The target is a DUF1844 domain-containing protein from the Cyanobacteriota/Melainabacteria group: MRNDSDTNIAVPIAQDRLQGLEQELLAAETKYGLQSGEAGLALMALVEFLQTRPGNEERIKRLNERIDEIYEIYKAACEE

The starting binder is a nanobody, numbered sequentially along its chain: QVQLVESGGGLVQPGGSLRLSCAASGFTLSNYFNYWVRQAPGKGPEWLSHMLSTPSNTKYTDSVKGRFTISRDNAKNTLYLQMNSLKPDDTAVYYCVALSPLEIGFQYWGQGTQVTVSS

Co-folded model of the target and the binder:
Amino acid sequence: MRNDSDTNIAVPIAQDRLQGLEQELLAAETKYGLQSGEAGLALMALVEFLQTRPGNEERIKRLNERIDEIYEIYKAACEE
Amino acid sequence: QVQLVESGGGLVQPGGSLRLSCAASGFTLSNYFNYWVRQAPGKGPEWLSHMLSTPSNTKYTDSVKGRFTISRDNAKNTLYLQMNSLKPDDTAVYYCVALSPLEIGFQYWGQGTQVTVSS
């Protein structure tokens, strides 16, 4: 018989990529600030990854709200 | 070198459709905040739509919502604006803009493409 009892939980291959993206976001926030353009780029990369997976809709919404805030800062800086 | 080049404008009858393209070279569009602006004769610039990361983060001004659709093909490094149900009031020069998230106060502009909606 197959080892069905042994396959109940597995770490997805994509988990390493997700953890890397989250670490890059934390690093950008720590070095440059929560509303920095560098944090914005890391947020955008994280959303791009999460969108390829089901079940992330609420998290994507919150991340996009942060991206919107950064966008407004950078856009306002161009209005003179 | 670095540039944004709009194309796809032209003369169209009311109710018609056009698709504008904005091809970027020298940089990667998806690393920038992307948006469309238009300027009608004798008026100030009007922000129309943006895409900040993926299609999950797109927004439109009320006057074009439901008629215009922003999209991007990352493999072609090209931003698009699909314009349907065009009205004479849509007559303007249309610009694509790439706003830098790394260089505050900096954004690239295309040269613009003319859209004329007239009988």
């Amino acid at each position: 018989m197959r080892n069905d009892s042994d396959t109940n939980i597995a770490v997805p291959i994509a988990q390493d990529r997700l953890q890397g993206l989250e670490q890059e976001l934390l690093a950008a926030e720590t070095k440059y600030g929560l509303q920095s353009g560098e944090a914005g780029l890391a947020l955008m990369a994280l959303v791009e990854f999460l969108q390829t997976r089901p079940g992330n809709e609420e998290r994507i919404k919150r991340l996009n709200e942060r991206i919107d805030e950064i966008y407004e800062i950078y856009k306002a800086a161009c209005e003179e | 070198q670095v540039q944004l080049v709009e194309s796809g404008g032209g003369l169209v009858q009311p109710g018609g459709s056009l698709r504008l393209s904005c091809a970027a070279s020298g940089f990667t569009l998806s690393n920038y905040f992307n948006y469309w602006v238009r300027q009608a004769p004798g008026k100030g610039p009007e922000w129309l739509s943006h895409m900040l990361s993926t299609p999950s983060n797109t927004k439109y001004t009320d006057s074009v919502k439901g008629r215009f659709t922003i999209s991007r093909d990352n493999a072609k490094n090209t931003l698009y604006l699909q314009m349907n149900s065009l009205k004479p009031d849509d007559t303007a020069v249309y610009y694509c803009v790439a706003l830098s998230p790394l260089e505050i106060g900096f954004q690239y502009w295309g040269q613009g493409t003319q859209v004329t909606v007239s009988s």

All structures and binding outcomes here are computed, and none has been tested by experiment.

What does F33Y do in the binder's CDR1 loop? It is predicted to weaken binding. Phe33 lies against the target's Met44 and Tyr71, and tyrosine keeps both contacts. The added hydroxyl may be poorly suited to this largely nonpolar spot, though the contacts alone do not explain the loss.

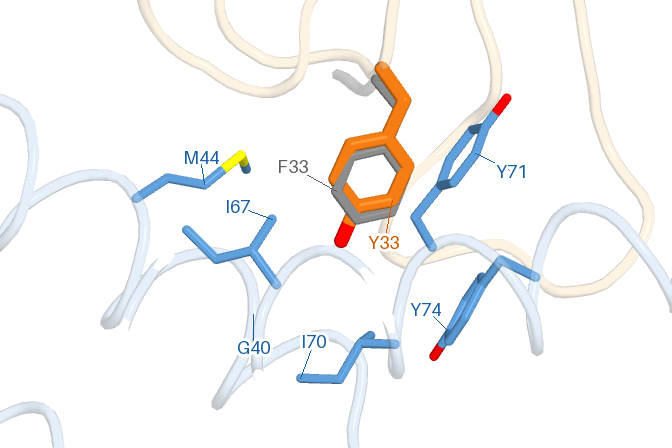
F33Y is shown near the target's Met44 and Tyr71, with the old side chain gray, the new one orange and target residues blue. The close-ups each come from a single predicted structure, whose polar contacts are dashed; a bond that most other predictions lack is treated as absent in the text.

How does the starting design fare with F33M/S100R/G105A? Predicted binding is much weaker, and the variant cannot be placed reliably on the target. The mutations remove the aromatic ring at position 33 and enlarge CDR3 residues that only skimmed the target's Tyr74, Ala77 and Cys78. Their effects cannot be separated.

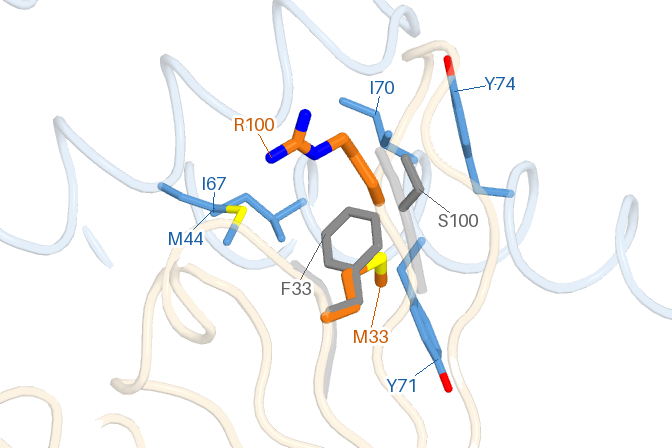
F33M and S100R are laid onto the earlier design's pose, near the target's Met44, Tyr71 and Tyr74.

What about F33Y/S53H/S56A? This combination is predicted to weaken binding greatly, leaving the binder's position uncertain. In CDR2, Ser53 had hydrogen-bonded to the backbone of the target's Met44, and Ser56 to its Gln51 and Asn64. Histidine may crowd the first site and alanine lacks a hydroxyl for the second, but F33Y could also contribute.

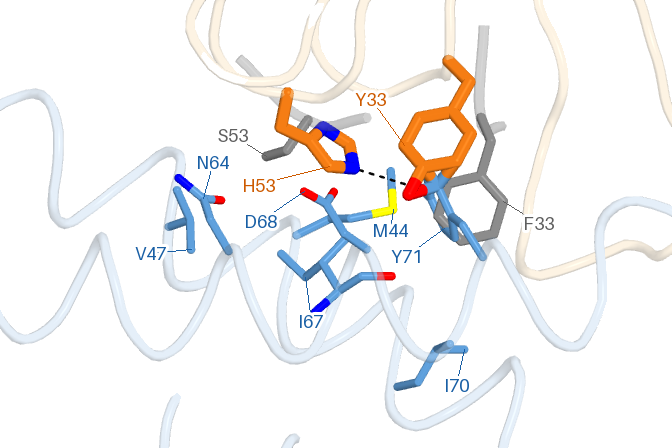
F33Y and S53H are shown near the target's Met44, Asn64 and Tyr71.

What comes of N31T/F33Y/G105F? The computed result is far weaker binding, again without a dependable arrangement of the complex. Asn31 had rested against the target's Leu41, while Gly105 lay just within reach of its Ala77 and Cys78. A phenyl ring in place of glycine could distort CDR3, although this trial isolates no cause.

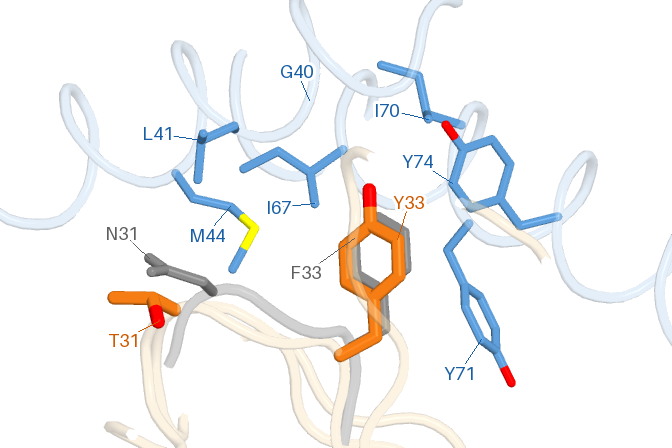
F33Y and N31T are shown near the target's Leu41, Met44 and Tyr71.

How does H50V affect CDR2? Binding is predicted to weaken. Valine still meets the target's Tyr71, as His50 did, and the binder's Asn57 gains a hydrogen bond to the backbone of the target's Asn64. A flat histidine ring may simply cover the tyrosine better than a short, branched side chain.

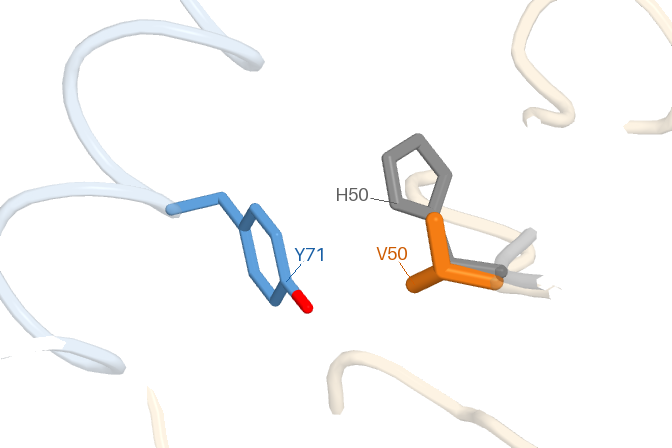
H50V is shown beside the target's Tyr71.

What happens with S56R? Predicted binding weakens sharply. Ser56 hydrogen-bonds to the target's Gln51 and Asn64, whereas arginine hardly reaches either. The long side chain probably cannot place its polar end where the serine hydroxyl sat, and new contacts elsewhere do not compensate.

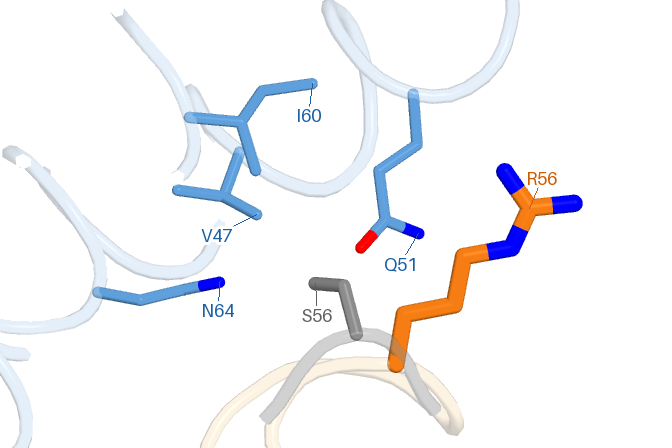
S56R is shown near the target's Gln51, Ile60 and Asn64.

What is the effect of S30R in CDR1? It is predicted to strengthen binding. Ser30 only grazed the target's Met44, but arginine forms a salt bridge with its Glu48. Length and positive charge appear to put an underused position to work. This becomes the best design so far, and the following trials carry Arg30.

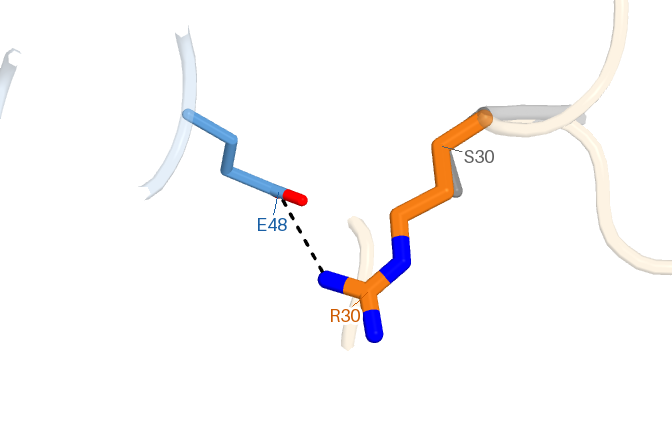
S30R is shown with the target's Glu48.

How does the design respond to S56Y? The prediction is for weaker binding. Tyrosine leans against the target's Gln51 but gives up the hydrogen bonds that Ser56 made to its Asn64. The binder's Ser53 and Asn57 pick up bonds to that asparagine, apparently without making good the loss. As with arginine, a large side chain seems a poor fit here.

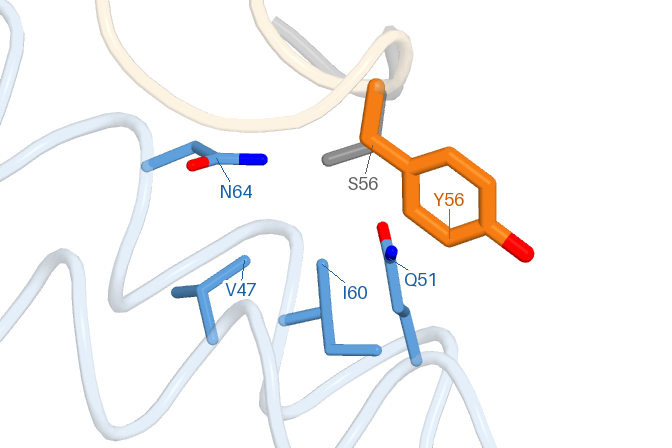
S56Y is shown near the target's Gln51, Ile60 and Asn64.

Where does Y35P/T54I/F106W lead? It leads to much weaker predicted binding. Proline loses most of Tyr35's contact with the target's Tyr71 and Lys75, and could disturb the binder's own strand. Ile54 touches the target's Val47, Glu48 and Gln51 but lacks threonine's hydrogen bond to Gln51. Trp106 stays peripheral, as phenylalanine was. No single mutation can be blamed.

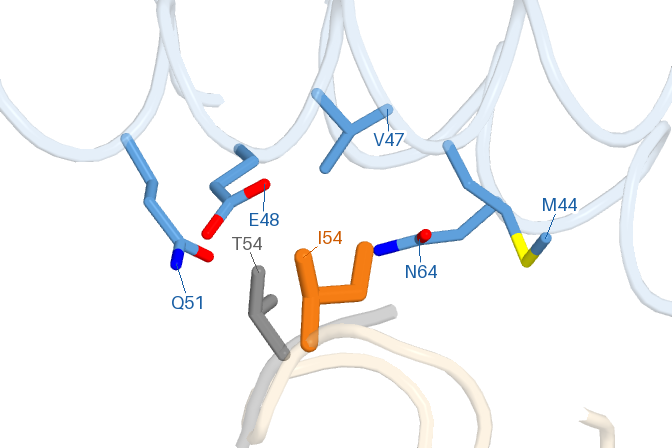
T54I is shown near the target's Val47, Glu48 and Gln51.

What does I104A do in CDR3? A large loss of binding strength is predicted. Ile104 nestles against the target's Tyr74 and Ala77, while alanine retains only a faint contact with the tyrosine. This suggests that the patch needs a hydrophobic side chain large enough to cover it.

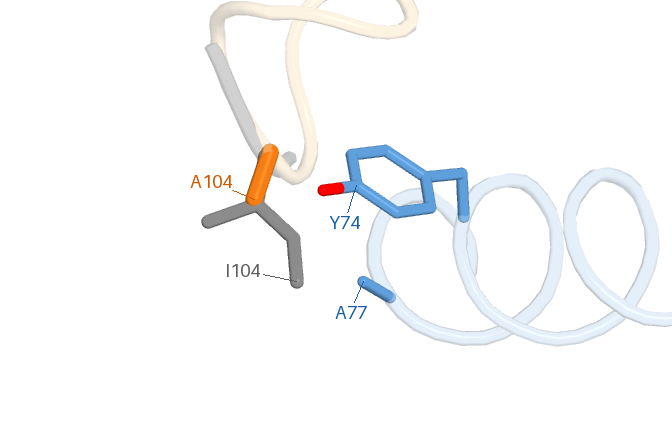
I104A is shown beside the target's Tyr74 and Ala77.

How does L52T/L99I/S100D compare with the best design so far? Predicted binding is about the same, and the mutations are not kept. In CDR2, Thr52 trades leucine's nonpolar contact with the target's Ile67 and Asp68 for a hydrogen bond to Asp68, still touching its Tyr71. In CDR3, Ile99 keeps leucine's contacts with the target's Tyr71, Tyr74 and Lys75 and adds Cys78. Asp100, like serine, hardly engages the target.

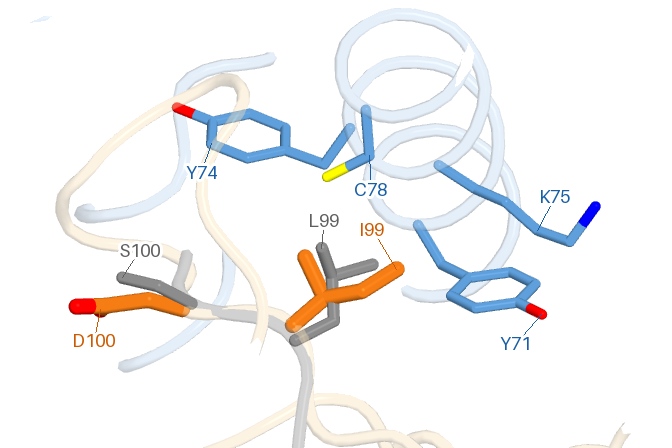
L99I and S100D are shown near the target's Tyr71, Tyr74, Lys75 and Cys78.

What happens with I104D? The mutation is predicted to weaken binding substantially. Aspartate loses isoleucine's contact with the target's Ala77 and merely brushes its Tyr74. Short and charged, it is ill suited to covering that surface, which supports the inference from alanine that nonpolar bulk matters here.

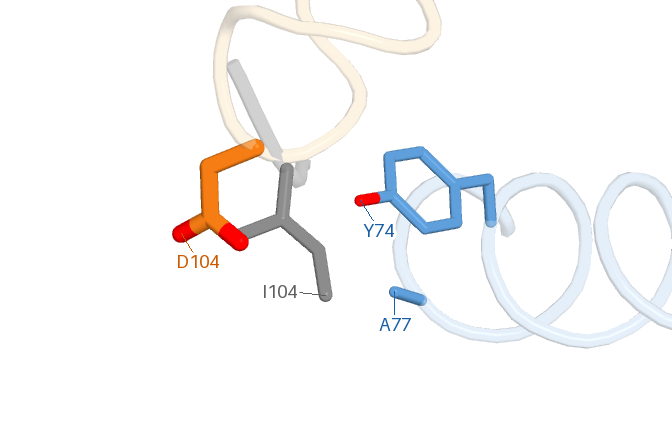
I104D is shown beside the target's Tyr74 and Ala77.

What does L52T do alone? It leaves predicted binding essentially unchanged and is not carried forward. Threonine again bonds to the target's Asp68 and stays against its Tyr71, while the binder's Ser53 takes over contact with the target's Ile67 and replaces Ser56 as a partner for Asn64. The gains and losses seem to balance.

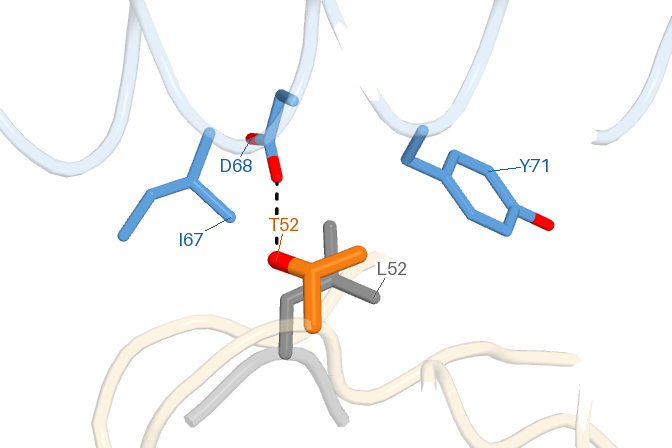
L52T is shown near the target's Ile67, Asp68 and Tyr71.

What follows from R30W? Weaker binding is predicted. The salt bridge to the target's Glu48 disappears, and tryptophan makes only a glancing contact with its Met44, much as serine did. Arginine's advantage therefore seems to come from its charge and reach, which bulk cannot replace.

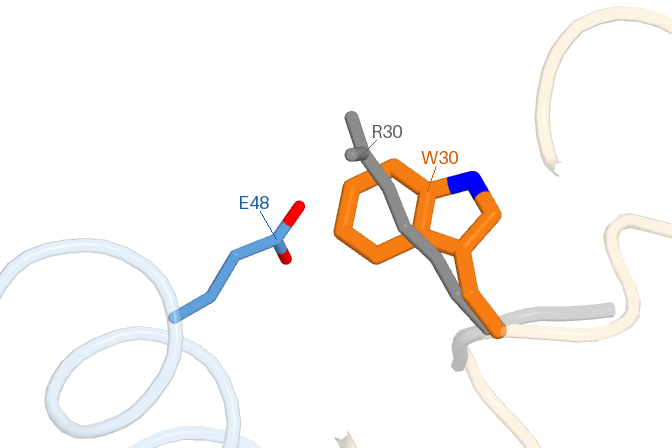
R30W is shown with the target's Glu48.

How does S53Q fare? Predicted binding falls steeply. Glutamine still touches the target's Met44 and gains a hydrogen bond to its Glu48, but loses serine's bond to the Met44 backbone. L52T also loses that bond at no net cost, so crowding by the longer side chain may be the better explanation.

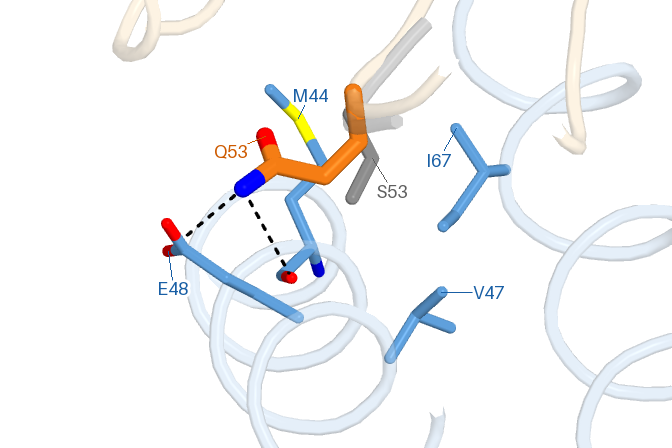
S53Q is shown near the target's Met44, Val47 and Glu48.

What does P101L bring to CDR3? Binding is predicted to strengthen. Pro101 touched the target's Gly37 and Leu41, and leucine extends this to Gly40 and Met44. Glycines leave room on a helix surface, which leucine plausibly fills. The gain comes even though the binder's Tyr35, Ser53 and Ser56 lose some contact. This is now the best design so far, carrying Arg30 and Leu101.

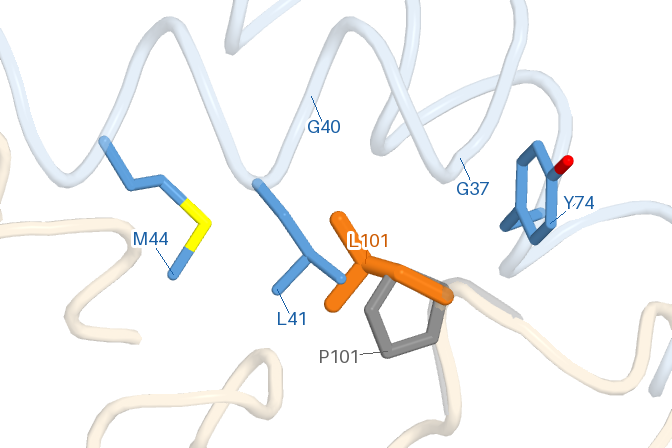
P101L is shown near the target's Gly37, Gly40, Leu41 and Met44.

What results from N31L/P55H/S56T? Together they are predicted to strengthen binding, and all are kept. Leu31 settles against the target's Leu41, which asparagine was now only grazing. His55 lightly touches the target's Gln51, where proline had no steady contact. Thr56 gives up serine's bond to Gln51 but hydrogen-bonds to the target's Asn64 and adds contact with its Ile60, as suits a side chain with both a hydroxyl and a methyl group. The credit cannot be divided among them.

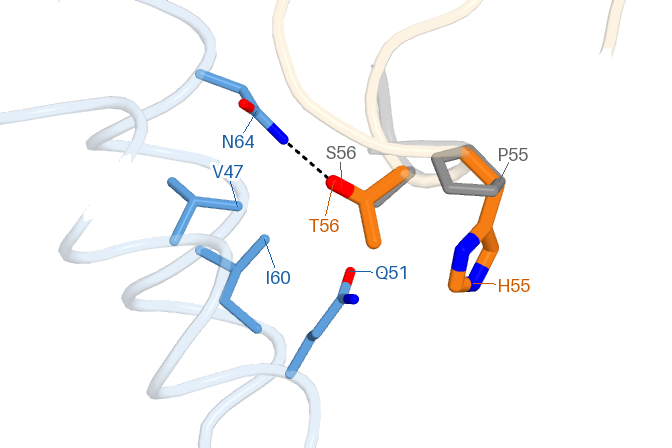
S56T and P55H are shown near the target's Gln51, Ile60 and Asn64.

The best design overall carries S30R/N31L/P55H/S56T/P101L. It has a confidently modelled interface and is predicted to bind far more strongly than the starting design.

Its sequence is: QVQLVESGGGLVQPGGSLRLSCAASGFTLRLYFNYWVRQAPGKGPEWLSHMLSTHTNTKYTDSVKGRFTISRDNAKNTLYLQMNSLKPDDTAVYYCVALSLLEIGFQYWGQGTQVTVSS

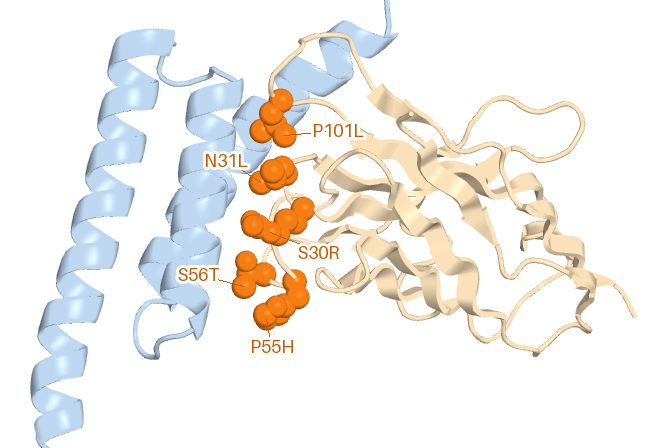
The final complex is shown with the target pale blue, the binder pale orange and the side chains that differ from the start as orange spheres.

What does this target want from a binder? The predictions favor nonpolar coverage of its helices. Binder Phe33 lies against the target's Met44, Ile67, Ile70 and Tyr71, with His50 and Leu99 also meeting that tyrosine. Leucines at binder positions 31, 101 and 102 surround the target's Leu41, and Ile104 covers its Tyr74 and Ala77.

Alongside that surface, they favor well-placed polar groups: Arg30 for the target's Glu48, small hydroxyl-bearing residues at binder positions 53, 54 and 56 for its Gln51 and Asn64, and Asn57 for its Asn64 and Asp68. Position 52 accepts either leucine or threonine. The predictions argue against long or bulky side chains at 53 and 56, short or charged ones at 104, tyrosine at 33, valine at 50, and giving up the positive charge at 30.